The starting design is a 125-residue nanobody that sits against an RRM domain-containing protein from Protostomia.

Target sequence: MVSSLEENILESTVIRARGLPWQCTDQDVAKFFRGLDIEKGGVALCLSSQGRRNGEALVRFSTVEHRELALRRHKHHIEQRYIEVYKASGRDFLNVAGGK

Starting nanobody: EVQLLESGGGLVQPGGSLRLSCAASGRTSDIANMGWFRQAPGKGREFVATIILFEDYTYYGDSVKGRFTISRDNSKNTAYLQMNSLRAEDTAVYYCAARGPYGLRVTDPEDYDYWGQGTQVTVSS

Predicted starting complex, target first:
Amino acid sequence: MVSSLEENILESTVIRARGLPWQCTDQDVAKFFRGLDIEKGGVALCLSSQGRRNGEALVRFSTVEHRELALRRHKHHIEQRYIEVYKASGRDFLNVAGGK
Amino acid sequence: EVQLLESGGGLVQPGGSLRLSCAASGRTSDIANMGWFRQAPGKGREFVATIILFEDYTYYGDSVKGRFTISRDNSKNTAYLQMNSLRAEDTAVYYCAARGPYGLRVTDPEDYDYWGQGTQVTVSS
């Protein structure tokens, strides 16, 4: 569990990407957001209850500004797949990146 | 495998203008940001401006904001720096730089993978 101060700092810098290919790596996700500043360790691939990748990732950007730019990439492609980009909470990121 | 070629530097009077160009060639699909840094004698490299190519979103250093404009050519891999209201303190070697897909800070020279040879800008007084 991280502090509530840390959660507040993260609140407006995180997005959730959906529609990822199942074999998508952290680096593939970062390439989709190419040109935007992603924090170190800022890509967290989400898992299903079965422990398999579920086609979603949480991404933490260095600034609110770059998070807002990331939202503009909604429905752009990785390979032949549309990728959906939504706002997400800092708690969601910390739970996926810090948990298992 | 990306080469950057700068042009447009030179000697100009205070209050004058110059336009720098930076043409990228090679594996240009790897470029996500293009920008400019400058280095005056005895100083480190100072961030001037960068553009995020996907959104055409621009950043400027505090010392040049309002006077300089970065842009790019939609049909070519070329970035431009329009420098207006030039001052003696703008005298420096200006370096074009390009960043690949992954980076941490658009204003940090250590994040840029490709660099031009530099072009001298001298503002005489």

Residues are numbered sequentially along each chain, not by an antibody scheme. All structures and binding outcomes here are computational predictions, not measurements.

The nanobody gathers around the target loop running from R34 to K40. In CDR1, A32 rests against target R34, and N33 hydrogen-bonds to the backbone of target G35. CDR3 reaches the same loop through R99, P101, R105 and V106, while its Y102 lies against target A30 in a nearby helix. CDR2 touches the loop with I52 and spreads F54, E55, Y57 and Y59 over target E65, H66, L69, R73 and H76. This design is the current lead until a candidate scores above it.

The first candidate carries Y59A in CDR2, where the tyrosine lies against target E65 and H66 and hydrogen-bonds to both. It scores below the current lead. Alanine keeps no stable contact, and the neighbors shift: I52 loses target L36, and F54 trades target R73 and H76 for R34. That wider disturbance may matter as much as the missing hydrogen bonds.

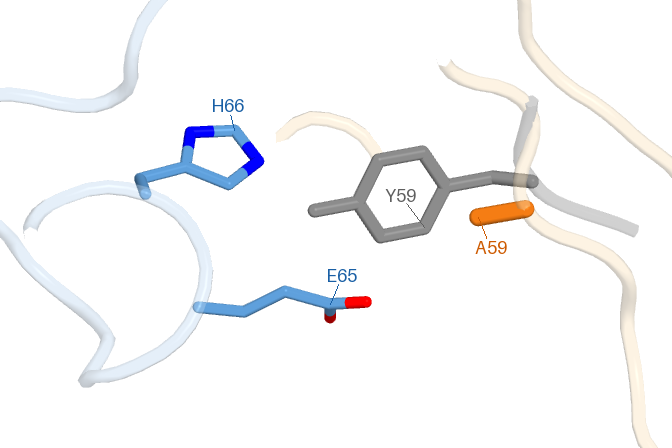
Y59A beside target E65 and H66, with the old side chain in gray, the new one in orange and target residues in blue. Only one of the repeated predictions is pictured each time, with dashes for its possible hydrogen bonds; some don't hold up in repeat predictions, and the text doesn't count them.

Y57V replaces a CDR2 tyrosine that hydrogen-bonds to target E65 and covers both E65 and L69. Predicted affinity falls. Valine still touches L69 but no longer reaches E65, and binder P101 loses its backbone hydrogen bond to target G35. A short, branched side chain probably covers too little of this helix.

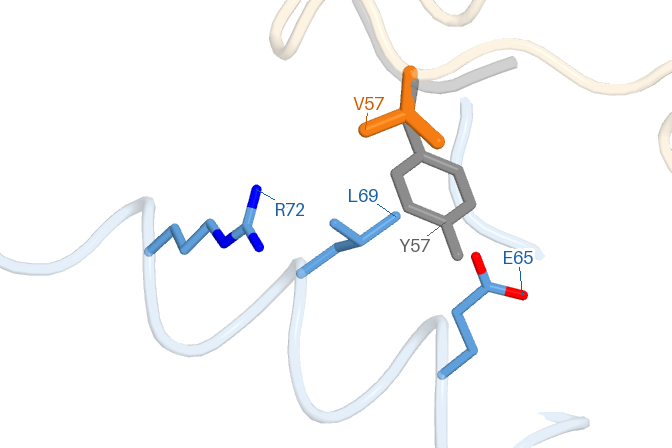
Y57V with target E65, L69 and R72.

I52T changes the CDR2 isoleucine that nestles against target G35 and L36. The result is a large predicted loss, and the variant cannot be placed on the target with confidence. Threonine keeps the branched shape but is smaller and carries a hydroxyl, which may be a poor match for a nonpolar contact.

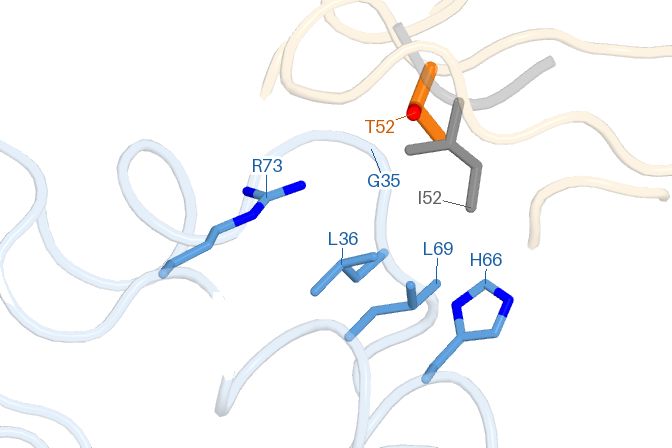
I52T among target G35, L36, H66, L69 and R73.

In CDR3, Y102I replaces the tyrosine lying against target A30. This candidate scores above the current lead and takes its place. Isoleucine keeps the A30 contact, so the contacts at this position do not explain the gain. A compact aliphatic side chain may simply settle more easily against the helix.

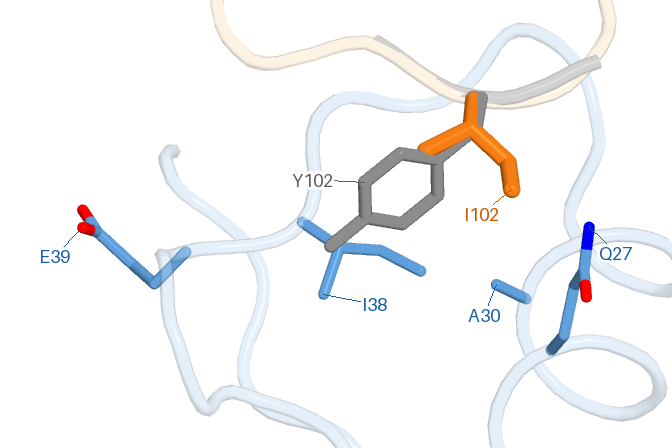
Y102I near target Q27, A30, I38 and E39.

With I102 carried forward, L104G removes a CDR3 side chain that leans on target E39 and K40. Predicted affinity falls sharply. Glycine only grazes target D37, and hydrogen bonds present in the current lead disappear, from binder S29 to target R34 and from binder G103 to target I38. The likely cause is a more flexible loop with less to hold it in place.

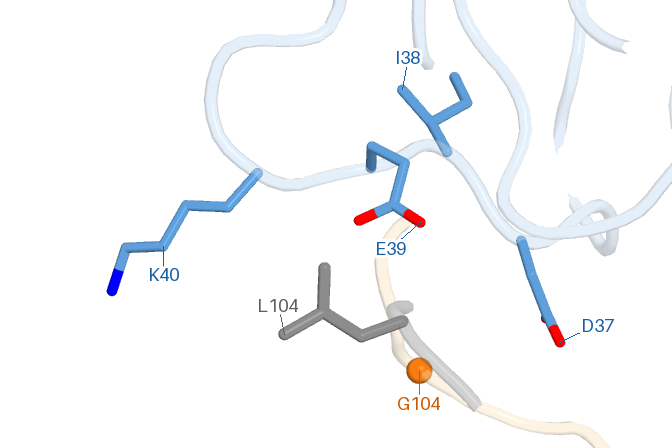
L104G alongside target D37, I38, E39 and K40.

G103N adds a side chain to the neighboring glycine, whose backbone hydrogen-bonds to that of target I38. The candidate scores far below the current lead, with no reliable binding arrangement. Glycine can approach closely and adopt backbone angles that other residues find costly, and either property could be needed here.

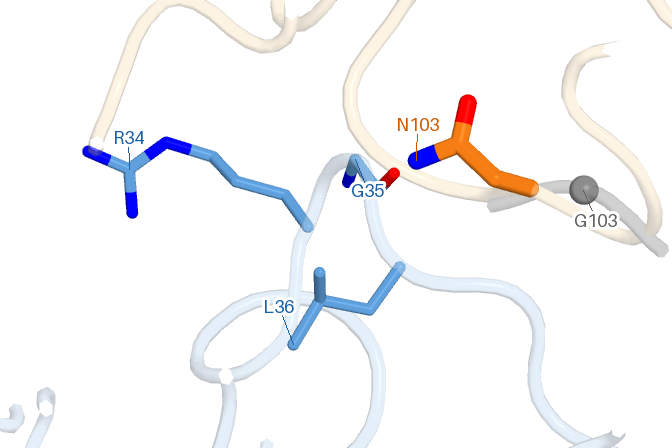
G103N with target R34, G35 and L36.

N33P alters the CDR1 asparagine that touches target G35 and hydrogen-bonds to its backbone. A large predicted loss follows, and the position of the nanobody becomes uncertain. Proline cannot donate a hydrogen bond and also constrains the backbone, so lost bonding and a distorted CDR1 are both plausible causes.

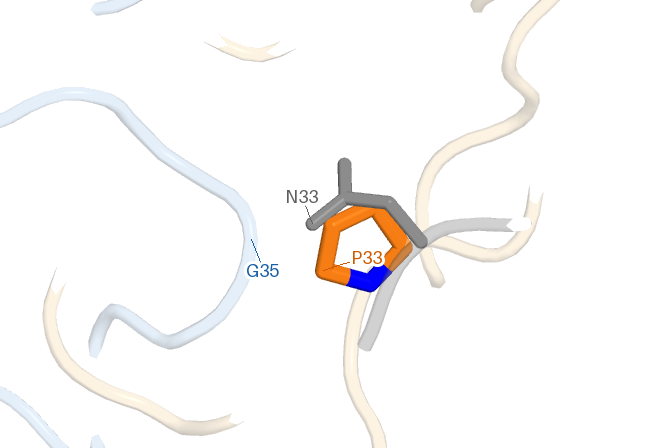
N33P next to target G35.

Y57N returns to the CDR2 tyrosine, which in the current lead rests on target L69. Predicted affinity drops steeply. Asparagine keeps L69 and forms a hydrogen bond to target E65, but binder S29 loses its bond to target R34, I52 loses target L36, and F54 picks up R34. Bonding to E65 is evidently not enough, which suggests that the broad ring helps seat the nanobody.

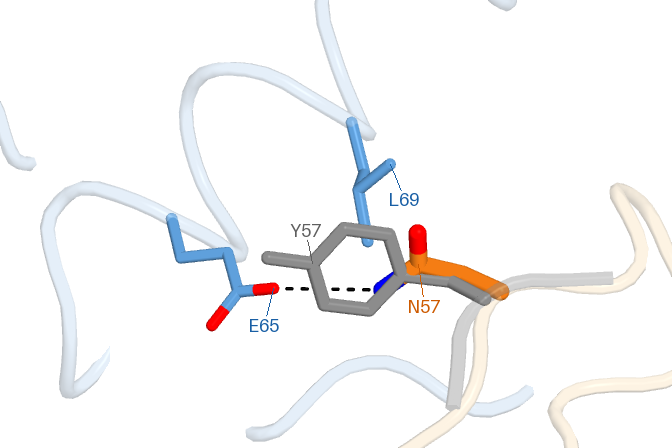
Y57N facing target E65 and L69.

I52T is now tried on the design containing I102, where I52 still contacts target G35 and L36. It scores far below the current lead, again without a dependable placement. The same result in both backgrounds supports the inference that this spot needs the nonpolar bulk of isoleucine.

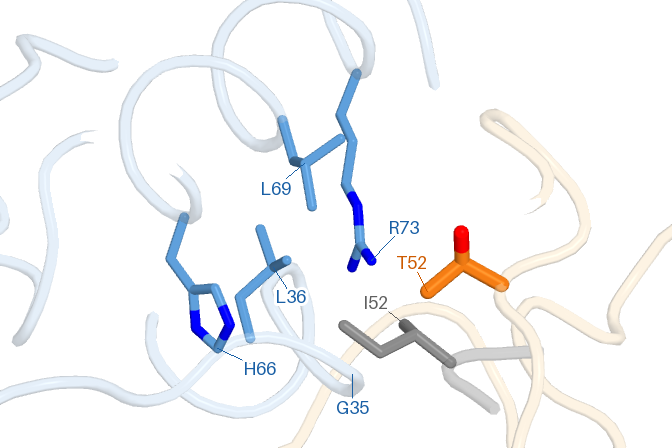
I52T surrounded by target G35, L36, H66, L69 and R73.

L104V shortens the CDR3 leucine that lies against target E39 and K40. Predicted affinity rises, and the candidate becomes the current lead. The backbone of V104 hydrogen-bonds to target S62, although binder D111 also comes close to the like-charged target D37. Taken with the glycine result, this suggests that the position benefits from a compact side chain that restrains the loop, as a beta-branched residue can.

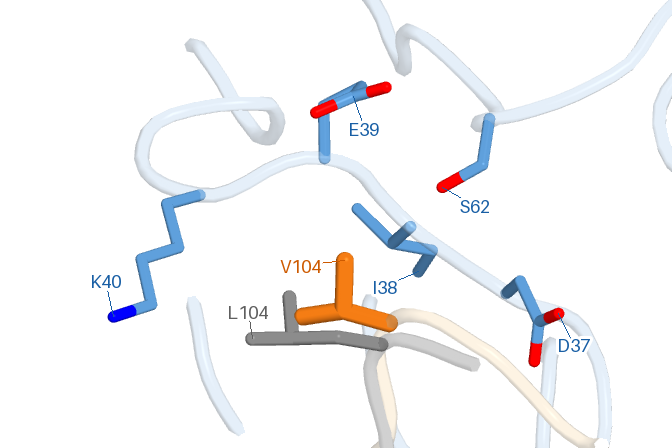
L104V with target D37, I38, E39, K40 and S62.

On the design carrying I102 and V104, Y57R replaces a tyrosine that once more hydrogen-bonds to target E65 and covers E65 and L69. The predicted loss is large, and no trustworthy complex emerges. Arginine could in principle pair with E65, but it is flexible and would bring positive charge near target R72. Like valine and asparagine, it lacks the aromatic ring, the simplest explanation for all these losses.

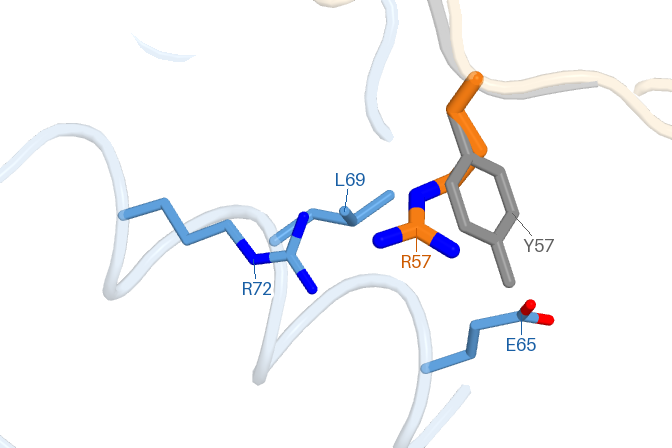
Y57R, laid onto the earlier design's pose, with target E65, L69 and R72.

A32V enlarges the CDR1 alanine that sits against target R34. This candidate scores far below the current lead and cannot be positioned reliably. There may be too little room for the extra methyl groups, either against the target or within CDR1 itself.

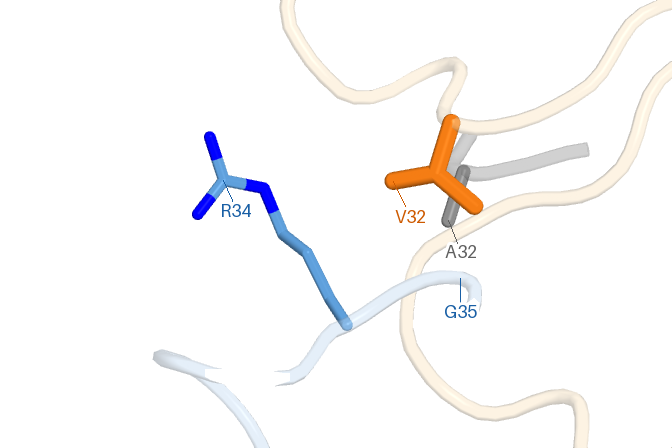
A32V beside target R34 and G35.

Y59N revisits the CDR2 tyrosine that touches and hydrogen-bonds to target E65 and H66. It brings a predicted gain and is carried forward. Asparagine makes no lasting target contact, so the contacts do not explain the improvement, but the tyrosine's bonds appear dispensable in this design. Unlike alanine, it leaves its neighbors' contacts intact. The two edits were made in different backgrounds, however, so the difference cannot be assigned to the side chain alone.

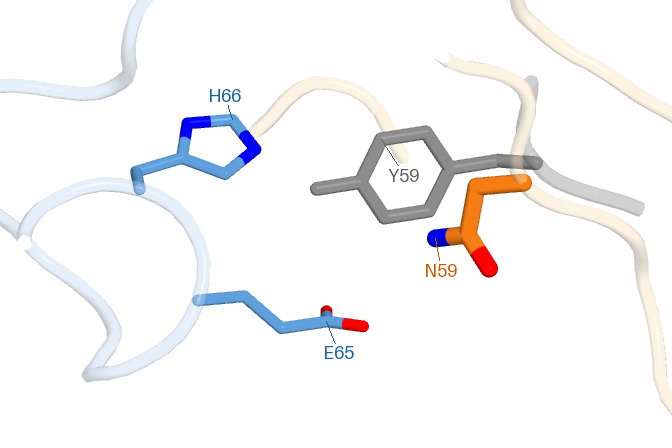
Y59N near target E65 and H66.

The current lead now holds N59, I102 and V104. R99I replaces the CDR3 arginine that forms a salt bridge with target D37 and a hydrogen bond to the backbone of target G35. Predicted affinity falls a long way, leaving no credible binding arrangement. Isoleucine can supply neither interaction, which probably removes an anchor on the target loop.

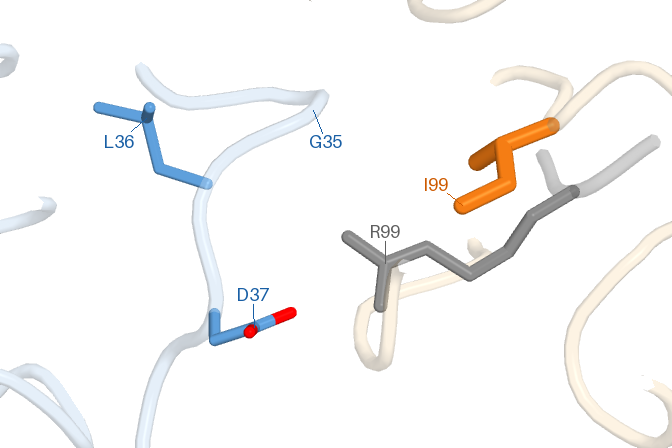
R99I with target G35, L36 and D37.

I102F puts an aromatic ring back in CDR3, where isoleucine now touches target Q27, A30 and K31. The candidate scores about level with the current lead, and I102 stays. Phenylalanine keeps A30 and K31 but not Q27, and binder P101 loses K31. The site appears to accept either nonpolar shape, so ring size alone is unlikely to explain why tyrosine did less well.

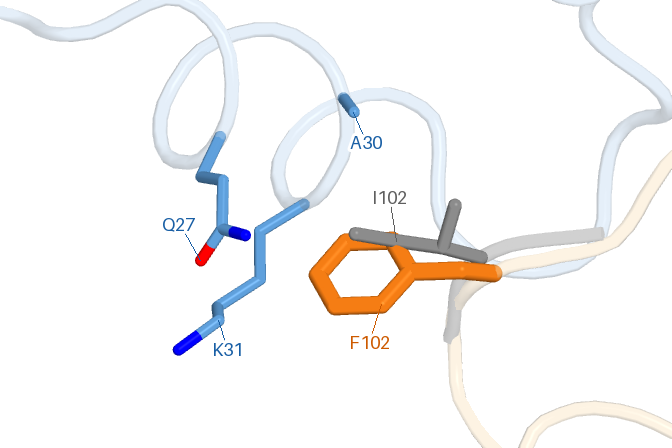
I102F against target Q27, A30 and K31.

F54M changes the CDR2 phenylalanine that lies against target R73 and H76. Predicted affinity is essentially unchanged, and F54 is retained. Methionine keeps R73 and gives up H76, suggesting that the H76 contact adds little and that a flexible nonpolar chain can stand in for the ring.

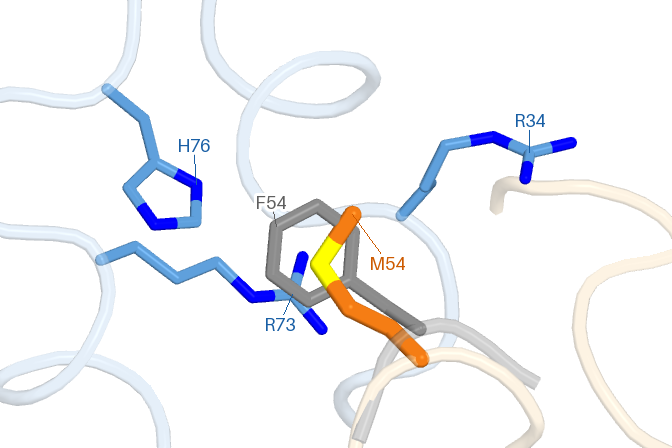
F54M with target R34, R73 and H76.

G103D places an acidic side chain on the CDR3 glycine that pairs its backbone with target I38. The outcome is a large predicted loss, with the complex too uncertain to interpret. Because neutral asparagine also fares badly, crowding or an altered backbone is a likelier common cause than charge.

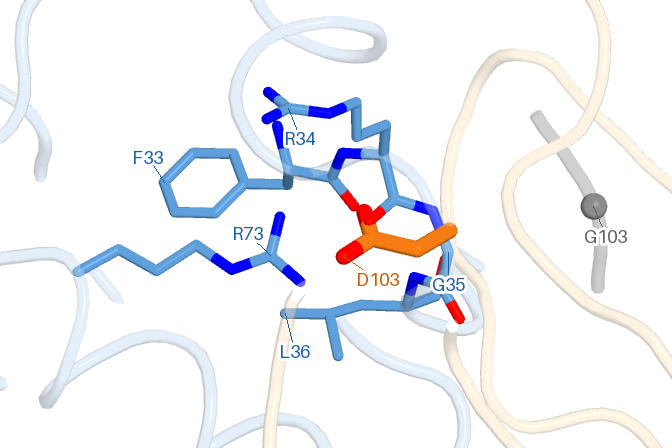
G103D, laid onto the earlier design's pose, with target F33, R34, G35, L36 and R73.

R99V substitutes valine for the arginine that engages target D37 and the G35 backbone. It scores far below the current lead, and no convincing placement is found. As with isoleucine, the lost charge and hydrogen bonding are the likely cause, though both replacements are beta-branched and could also disturb CDR3.

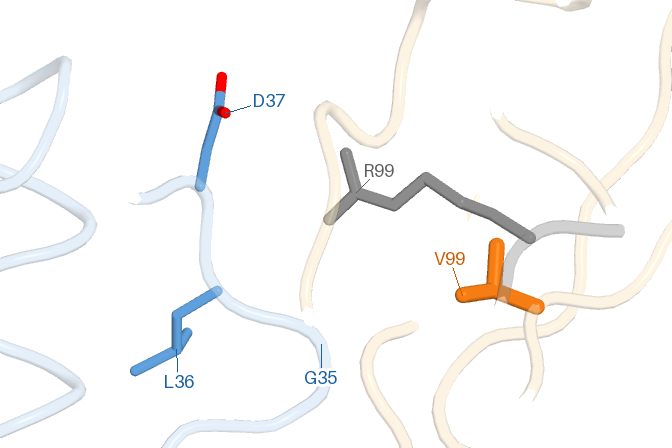
R99V beside target G35, L36 and D37.

The best design overall combines Y59N, Y102I and L104V. It scores far above the starting nanobody, and its interface is predicted with confidence.

Final nanobody: EVQLLESGGGLVQPGGSLRLSCAASGRTSDIANMGWFRQAPGKGREFVATIILFEDYTNYGDSVKGRFTISRDNSKNTAYLQMNSLRAEDTAVYYCAARGPIGVRVTDPEDYDYWGQGTQVTVSS

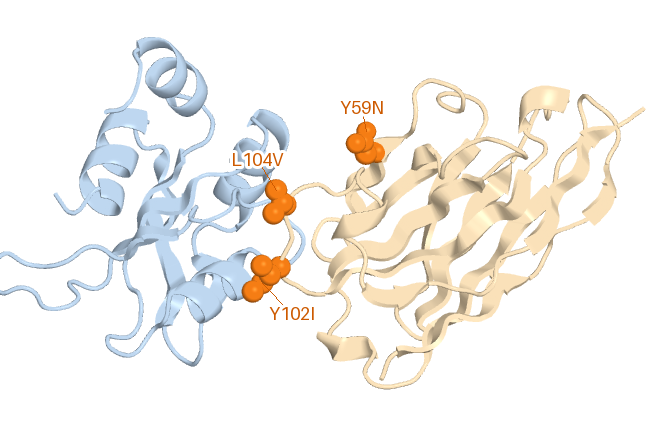
The whole final complex, with the target in pale blue, the binder in pale orange and the side chains that differ from the start as orange spheres.

The predictions favor a binder that fits closely along the target loop from R34 to K40 and satisfies its backbone. On the nanobody, that means a small residue at 32, asparagine at 33 to bond with target G35, nonpolar isoleucine at 52 against target G35 and L36, arginine at 99 to pair with target D37, and glycine at 103 beside target I38. Binder P101 and V106 add backbone bonds to this loop, and salt bridges join binder R105 to target E39 and binder E55 to target R73, but none of those binder positions has been varied.

Around that core, the predictions favor tyrosine at binder position 57 over target L69, isoleucine or phenylalanine at 102 against target A30 and K31, and valine at 104 near target K40 and S62. Position 54 accepts phenylalanine or methionine against target R73, and asparagine serves at 59 without a steady contact. They disfavor added bulk at 32 or 103, proline at 33, threonine at 52, loss of the ring at 57, aliphatic replacements at 99, and glycine at 104; alanine at 59 is also unfavorable in the starting background. An added hydrogen bond is no guarantee of better predicted binding, especially when the edit loosens the nanobody's hold on the target loop.